# Interface substitutions in a minibinder against a Bacteroidales DUF3037 protein

The binder covers a largely nonpolar surface, bordered by charged and polar side chains, formed by helices and loops of a DUF3037 domain-containing protein from Bacteroidales. All structures here are computed models, and all outcomes are predictions rather than measurements.

Target sequence: MQGKHLYEYAVIRLVPKVEREEFFNVGVILFSKKANFIKSVCLVNEEKLKLYVSEVDRELVFAHLDVFNKICSGSKDGGPIAQLDVPERFRWLTAVRSSCIQTSRPHAGFSDDLDRTLERLFKELVL

Starting binder, 85 residues: MKEKKRELKKLIEILLEKKKKGEFSKEDRKIYKEKLRELYKYFLKKGLPGNAMFVFLFSLGVQSLEVSEEMIKFFIKWLEKEIKK

The two are predicted to dock like this:
């Protein structure tokens, strides 16, 4: 009856200007080593983004998030990080930062349905 | 472009050695900025945005002095493969 998976998640944040210590959440990445699972879901709230339009390069933000998702899926379009094993992809995605996209530190939990947990976290933390 | 990739690889190998010795400084950053920007543009023109973004993220790490030895080693190994193509 122990169908639960240990997972780690991190929140993906848009940081318009580091000096202001402001950010808003734009996605969640979830990883489980034993399940060989990594997946992200992203959505940028356009009304929030408008508040920072003079401080962010919108095209760069969306390009970065697109590559983020490609790395999770292991696509050739995601570059060399996308070709690494799943644990290494998660480590890189949660460690390497641009000035405008960052993640929270990883948080651990247990889940019997990783996709459902990702959807729940996304609704709770991003929407 | 192959020769430029080889030159960059040698410079990044020097970066790795300075990082190991704790000698990587703000003055060292300038050498890498233009060469990494050139490589970024190259991959964008080739229609390889994932490669371009990887180069961009690496350059940000170098410019912020936050690039780790592991990141540098990974970039060198990847660039070596790119040279052989």
């Amino acid at each position: 009856m122990q169908g639960k998976h240990l997972y780690e998640y991190a929140v993906i944040r848009l940081v318009p200007k580091v000096e202001r210590e402001e950010f808003f959440n734009v996605g969640v990445i979830l990883f489980s080593k034993k399940a060989n699972f990594i997946k992200s879901v992203c959505l940028v709230n356009e009304e929030k983004l408008k508040l920072y339009v003079s401080e962010v390069d919108r095209e760069l933000v969306f390009a970065h998030l697109d590559v983020f998702n490609k790395i999770c899926s292991g696509s050739k379009d995601g570059g060399p990080i996308a070709q690494l094993d799943v644990p290494e992809r998660f480590r890189w995605l949660t460690a390497v930062r641009s000035s405008c996209i960052q993640t929270s530190r990883p948080h651990a939990g247990f889940s019997d349905d990783l996709d459902r947990t990702l959807e729940r976290l996304f609704k709770e933390l991003v929407l | 472009m192959k020769e430029k990739k080889r030159e960059l690889k040698k410079l990044i190998e020097i970066l790795l050695e300075k990082k190991k010795k704790g000698e990587f400084s703000k003055e060292d950053r300038k050498i890498y900025k233009e060469k990494l920007r050139e490589l970024y543009k190259y991959f964008l023109k080739k229609g390889l945005p994932g490669n371009a973004m990887f180069v961009f993220l690496f350059s940000l790490g170098v410019q912020s002095l936050e690039v780790s030895e592991e990141m540098i080693k990974f970039f060198i190994k990847w660039l070596e493969k790119e040279i052989k193509k």

From binder helix 3, Met53 rests against target His64 and Val67, Phe54 against target Pro80, Ile81 and Trp92, Leu57 against target Val96, and Leu60 against target Ser98. From helix 4, Met71 meets target Trp92, Phe74 covers target Pro80, Leu84 and Trp92, and Trp78 touches target Pro80. Binder Glu70 forms a salt bridge with target Arg91 but lies near the like charge of target Glu88.

Each mutant is built on and compared with the working design, the best so far, initially the starting binder.

## 1. Isoleucine at position 54

Isoleucine in place of Phe54 is predicted to be damaging. The original ring touches target Pro80, Ile81 and Trp92, whereas the mutant cannot be placed reliably. A smaller, beta-branched side chain, which forks next to the backbone, may fit this helical position poorly.

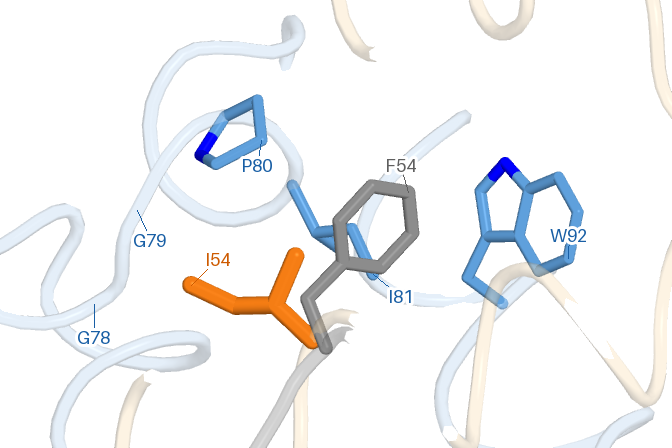
Isoleucine in place of binder Phe54, with the old side chain gray, the new one orange, and target residues including Pro80, Ile81 and Trp92 blue. Each close-up shows one of several predicted models, with close polar atoms joined by dashes; the text goes by what most predictions agree on, which may be fewer bonds.

## 2. Positions 54, 60 and 74

With tyrosine in place of Phe54, lysine in place of Leu60 and leucine in place of Phe74, predicted affinity decreases. The binding arrangement becomes uncertain. Both phenylalanines over target Pro80 and Trp92 change, and a charge replaces the leucine beside target Ser98, so no single substitution can be blamed.

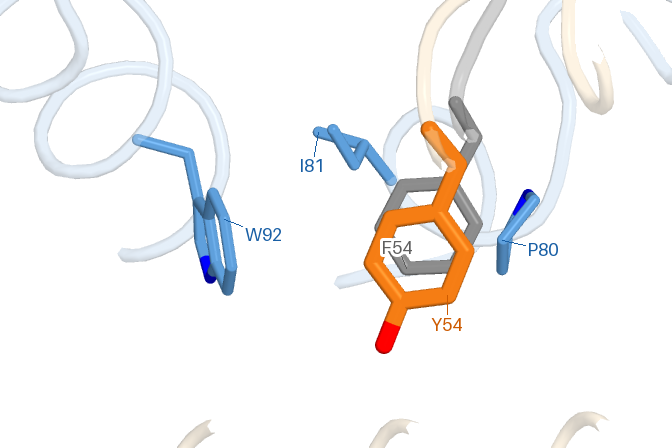
Tyrosine in place of binder Phe54, with target Pro80, Ile81 and Trp92.

## 3. Positions 49, 50 and 54

Alanine in place of Pro49, with serine in place of both Gly50 and Phe54, is predicted to be severely damaging. Binder Pro49 and Gly50, early in helix 3, only graze the target, while Phe54 covers a nonpolar patch. Losing that ring is a plausible cause, although the substitutions come together and yield no dependable complex.

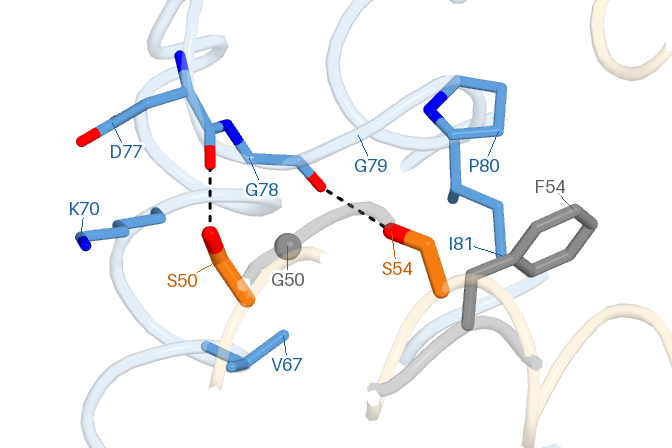
Serine in place of binder Gly50 and Phe54, with target Val67, Asp77, Pro80 and Ile81.

## 4. Isoleucine at position 53

Predicted affinity decreases with isoleucine in place of Met53. The flexible methionine lies along target His64 and Val67, and the new contacts cannot be assigned. Isoleucine carries its bulk nearer the backbone and may not reach the same surface.

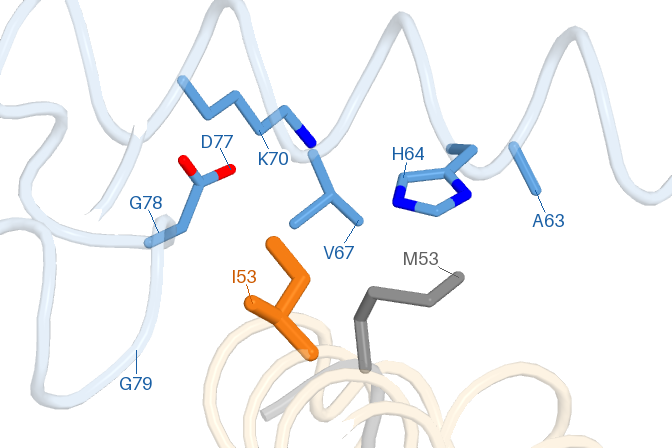
Isoleucine in place of binder Met53, with target Ala63, His64 and Val67.

## 5. Asparagine at position 74

Asparagine in place of Phe74 is predicted to be damaging. The mutant's position on the target is doubtful, but a short polar amide is probably a poor replacement for a ring covering target Pro80, Leu84 and Trp92.

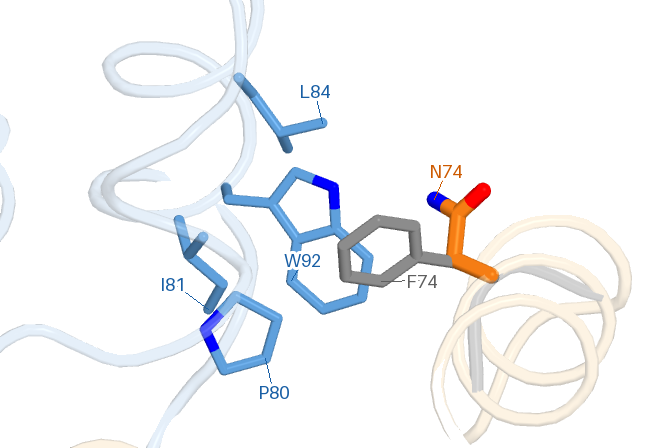
Asparagine in place of binder Phe74, overlaid on the working design's pose, with target Pro80, Ile81, Leu84 and Trp92.

## 6. Leucine at position 54

Leucine in place of Phe54 is predicted to be tolerated, and the working design stays unchanged. Leucine retains the contacts with target Pro80, Ile81 and Trp92, so an aromatic ring appears dispensable. The contrast with its isomer isoleucine suggests that the position of the branch matters.

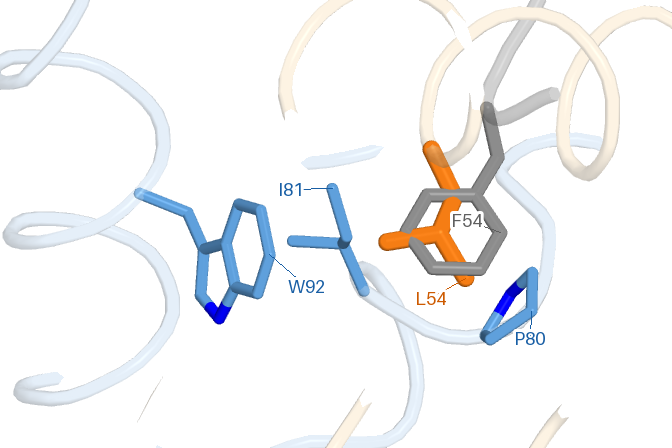
Leucine in place of binder Phe54, with target Pro80, Ile81 and Trp92.

## 7. Valine at position 53

With valine in place of Met53, predicted affinity decreases. No trustworthy arrangement replaces the packing against target His64 and Val67. Valine, like isoleucine, is beta-branched, so limited reach or a poorer fit within the helix could explain both results.

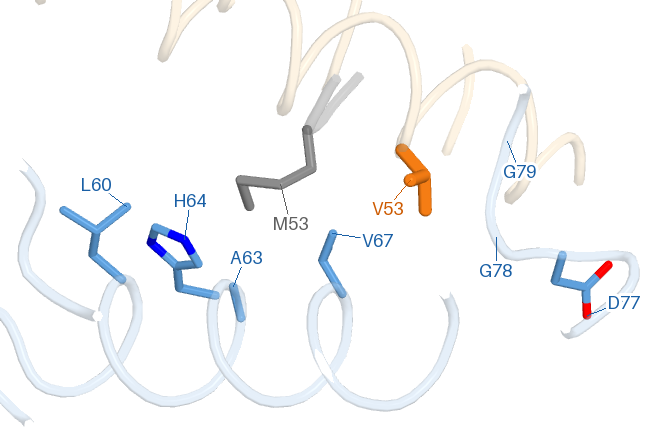
Valine in place of binder Met53, with target Ala63, His64 and Val67.

## 8. Positions 50, 53 and 57

Tyrosine in place of Gly50, isoleucine in place of Met53 and glutamine in place of Leu57 together decrease predicted affinity sharply. The mutant has no well-defined placement. Isoleucine is already unfavorable alone; tyrosine may add crowding where glycine skirts the target loop from Asp77 to Gly79, and glutamine removes a nonpolar partner of target Val96.

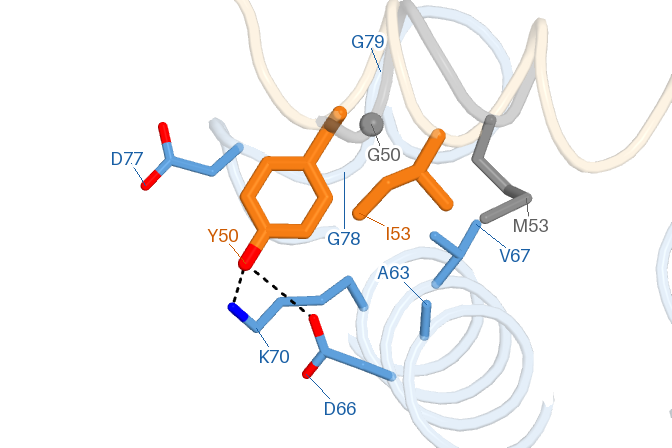
Tyrosine and isoleucine in place of binder Gly50 and Met53, with target Val67, Lys70 and Asp77 to Gly79.

## 9. Phenylalanine at position 78

Phenylalanine in place of Trp78 leaves predicted affinity about the same and is not carried forward. Either ring rests on target Pro80, suggesting that this helix 4 contact does not need the larger indole.

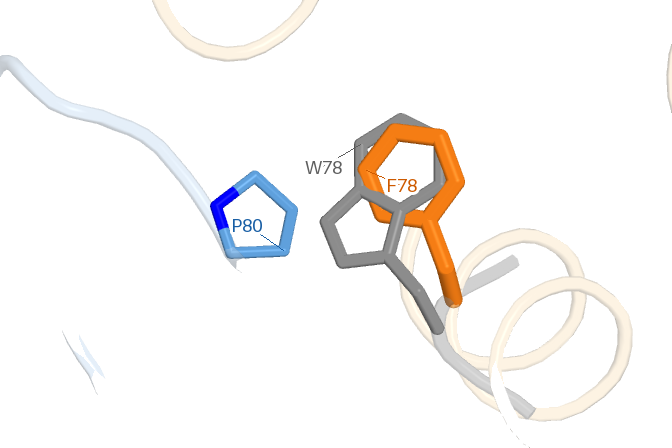
Phenylalanine in place of binder Trp78, with target Pro80.

## 10. Positions 49, 57 and 60

The combination of aspartate in place of Pro49, phenylalanine in place of Leu57 and tyrosine in place of Leu60 is predicted to be damaging. The original leucines meet target Val96 and Ser98. Larger rings there, or a charge near target Val67, could interfere, but the modeled complex is too uncertain to say.

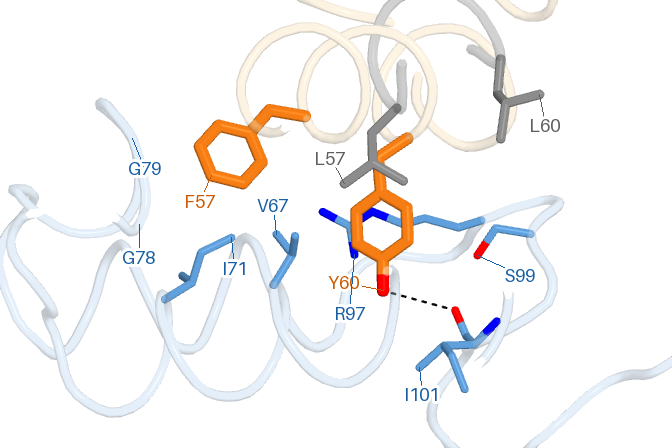
Phenylalanine and tyrosine in place of binder Leu57 and Leu60, with target Val67, Ile71, Arg97 and Ser99.

## 11. Tryptophan at position 54

Tryptophan in place of Phe54 is predicted to be tolerated, without displacing the working design. It keeps contact with target Pro80 and Ile81 but loses Trp92, while binder Leu57 gains contact with target His64. The site appears to accept hydrophobic side chains of quite different sizes.

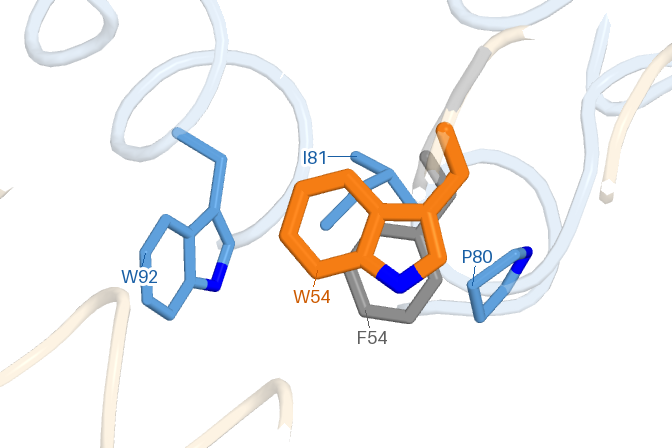
Tryptophan in place of binder Phe54, with target Pro80, Ile81 and Trp92.

## 12. Positions 53, 56 and 71

With glutamine in place of both Met53 and Phe56, and arginine in place of Met71, predicted affinity is essentially unchanged, and the mutant is not retained. Gln53 keeps target Val67 but loses His64. Gln56 brushes target Ser99, whereas Phe56 has no steady partner. Arg71 still lies against target Trp92, although near the like charge of target Arg91. Flexible polar side chains may reproduce part of methionine's packing.

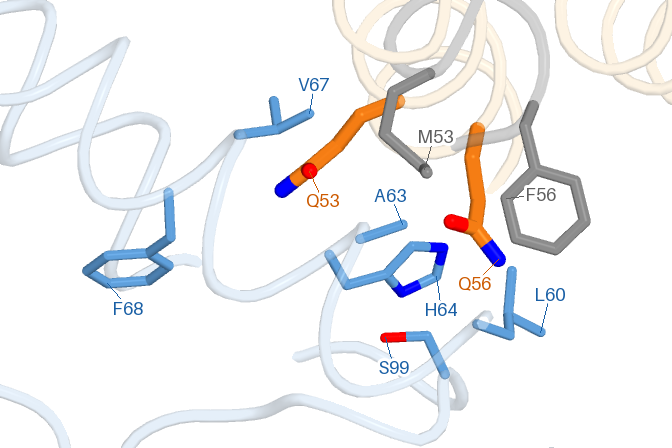
Glutamine in place of binder Met53 and Phe56, with target His64, Val67 and Ser99.

## 13. Arginine at position 54

Arginine in place of Phe54 is predicted to be severely damaging. No reliable binding geometry emerges. The nonpolar patch of target Pro80, Ile81 and Trp92 probably offers too little compensation for stripping water from a charged group.

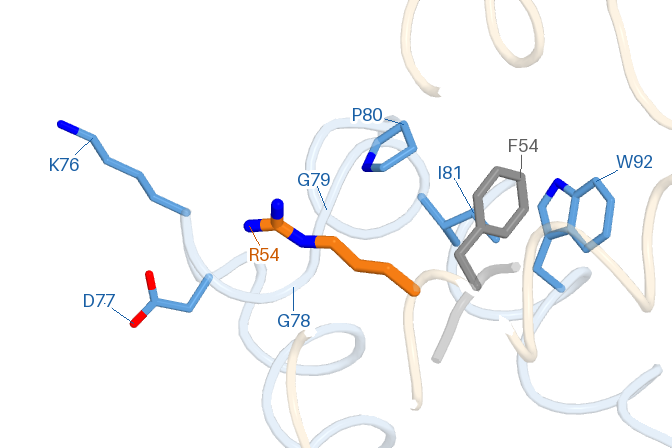
Arginine in place of binder Phe54, with target Asp77, Pro80, Ile81 and Trp92.

## 14. Phenylalanine at position 53

With phenylalanine in place of Met53, predicted affinity increases greatly, and this mutant becomes the working design. The ring preserves contact with target His64 and Val67 and extends to Ile71, although binder Phe54 loses target Trp92. A broad, flat side chain probably covers this target helix more fully than methionine, isoleucine or valine.

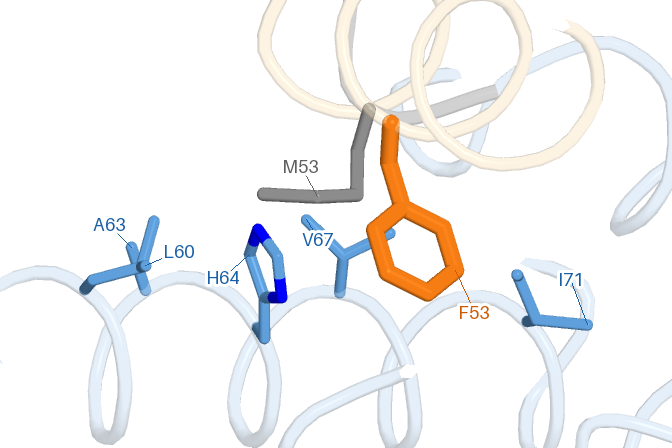
Phenylalanine in place of binder Met53, with target His64, Val67 and Ile71.

## 15. Positions 53, 54 and 57

Leucine in place of Phe53, arginine in place of Phe54 and tyrosine in place of Leu57 bring a large decrease in predicted affinity. The ring reaching target Ile71 is gone, and the new contacts are unresolved. Arg54, severely damaging alone in the earlier prediction, may be sufficient explanation, so the other substitutions cannot be judged.

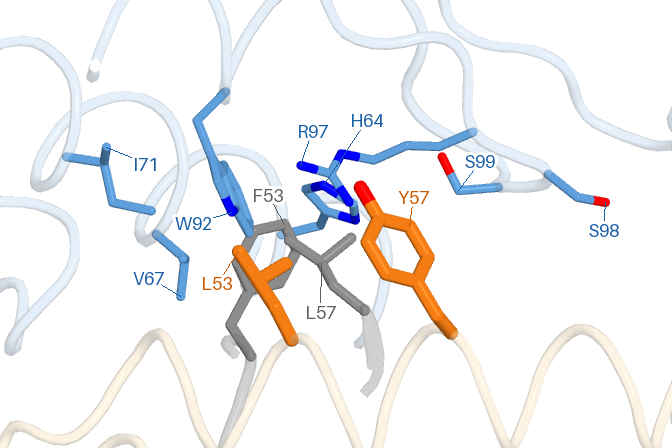
Leucine and tyrosine in place of binder Phe53 and Leu57, with target His64, Val67, Ile71, Trp92 and Arg97.

## 16. Positions 53, 57 and 71

Tyrosine in place of Phe53, glutamate in place of Leu57 and valine in place of Met71 are together predicted to be advantageous, and all enter the working design. Tyr53 keeps target His64, Val67 and Ile71 and adds Trp92. Glu57 exchanges leucine's contact with target Val96 for packing against Trp92, a salt bridge with Arg97 and a hydrogen bond to Ser99. Val71 loses target Trp92 and has no consistent partner.

Elsewhere, binder Gly50 gains a backbone-to-backbone hydrogen bond with target Asp77, binder Phe56 meets target Leu60, and binder Phe74 adds target Ile81. Binder Glu70 no longer sits near target Glu88. Wider aromatic packing and new polar pairing plausibly contribute, but no substitution is tested alone.

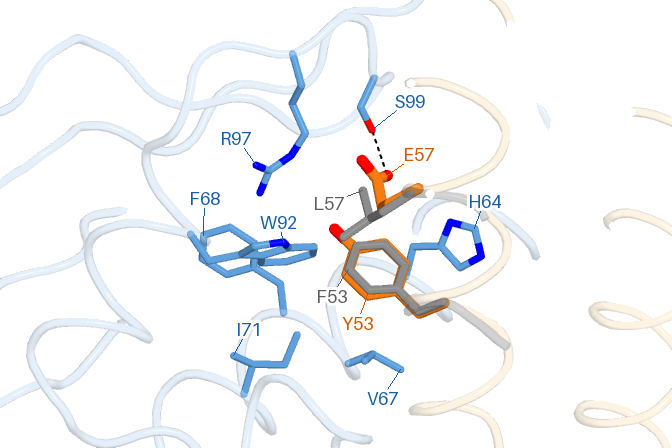
Tyrosine and glutamate in place of binder Phe53 and Leu57, with target His64, Val67, Ile71, Trp92, Arg97 and Ser99.

## The resulting design and the target's preferences

Mutant 16 is the best overall, with predicted affinity far above that of the starting binder, from which it differs by Tyr53, Glu57 and Val71. Its interface is modeled with confidence.

Final sequence: MKEKKRELKKLIEILLEKKKKGEFSKEDRKIYKEKLRELYKYFLKKGLPGNAYFVFEFSLGVQSLEVSEEVIKFFIKWLEKEIKK

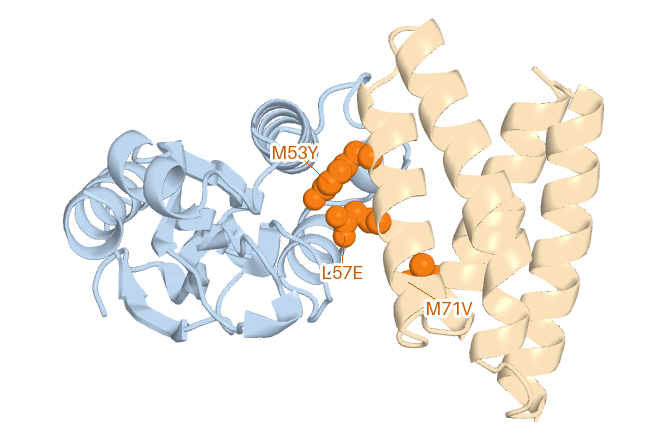
The final complex, with the target pale blue, the binder pale orange, and side chains that differ from the start as orange spheres.

The predictions favor a hydrophobic center carried by binder positions 53, 54 and 74. Position 53 does best with an aromatic ring spanning target His64, Val67 and Ile71. Position 54 suits phenylalanine, leucine or tryptophan over target Pro80 and Ile81. Phenylalanine is the best residue tried at 74, against target Pro80 and Leu84, while 78 accepts tryptophan or phenylalanine and 71 appears permissive.

Beside this center, the models favor glutamate at binder position 57, facing target Arg97 and Ser99, and glycine at 50, against the target's Asp77 loop, although both inferences rest on combined substitutions. They disfavor beta-branched side chains at 53 and 54, arginine at 54, a small polar residue such as asparagine at 74 and, less certainly, added bulk at 50.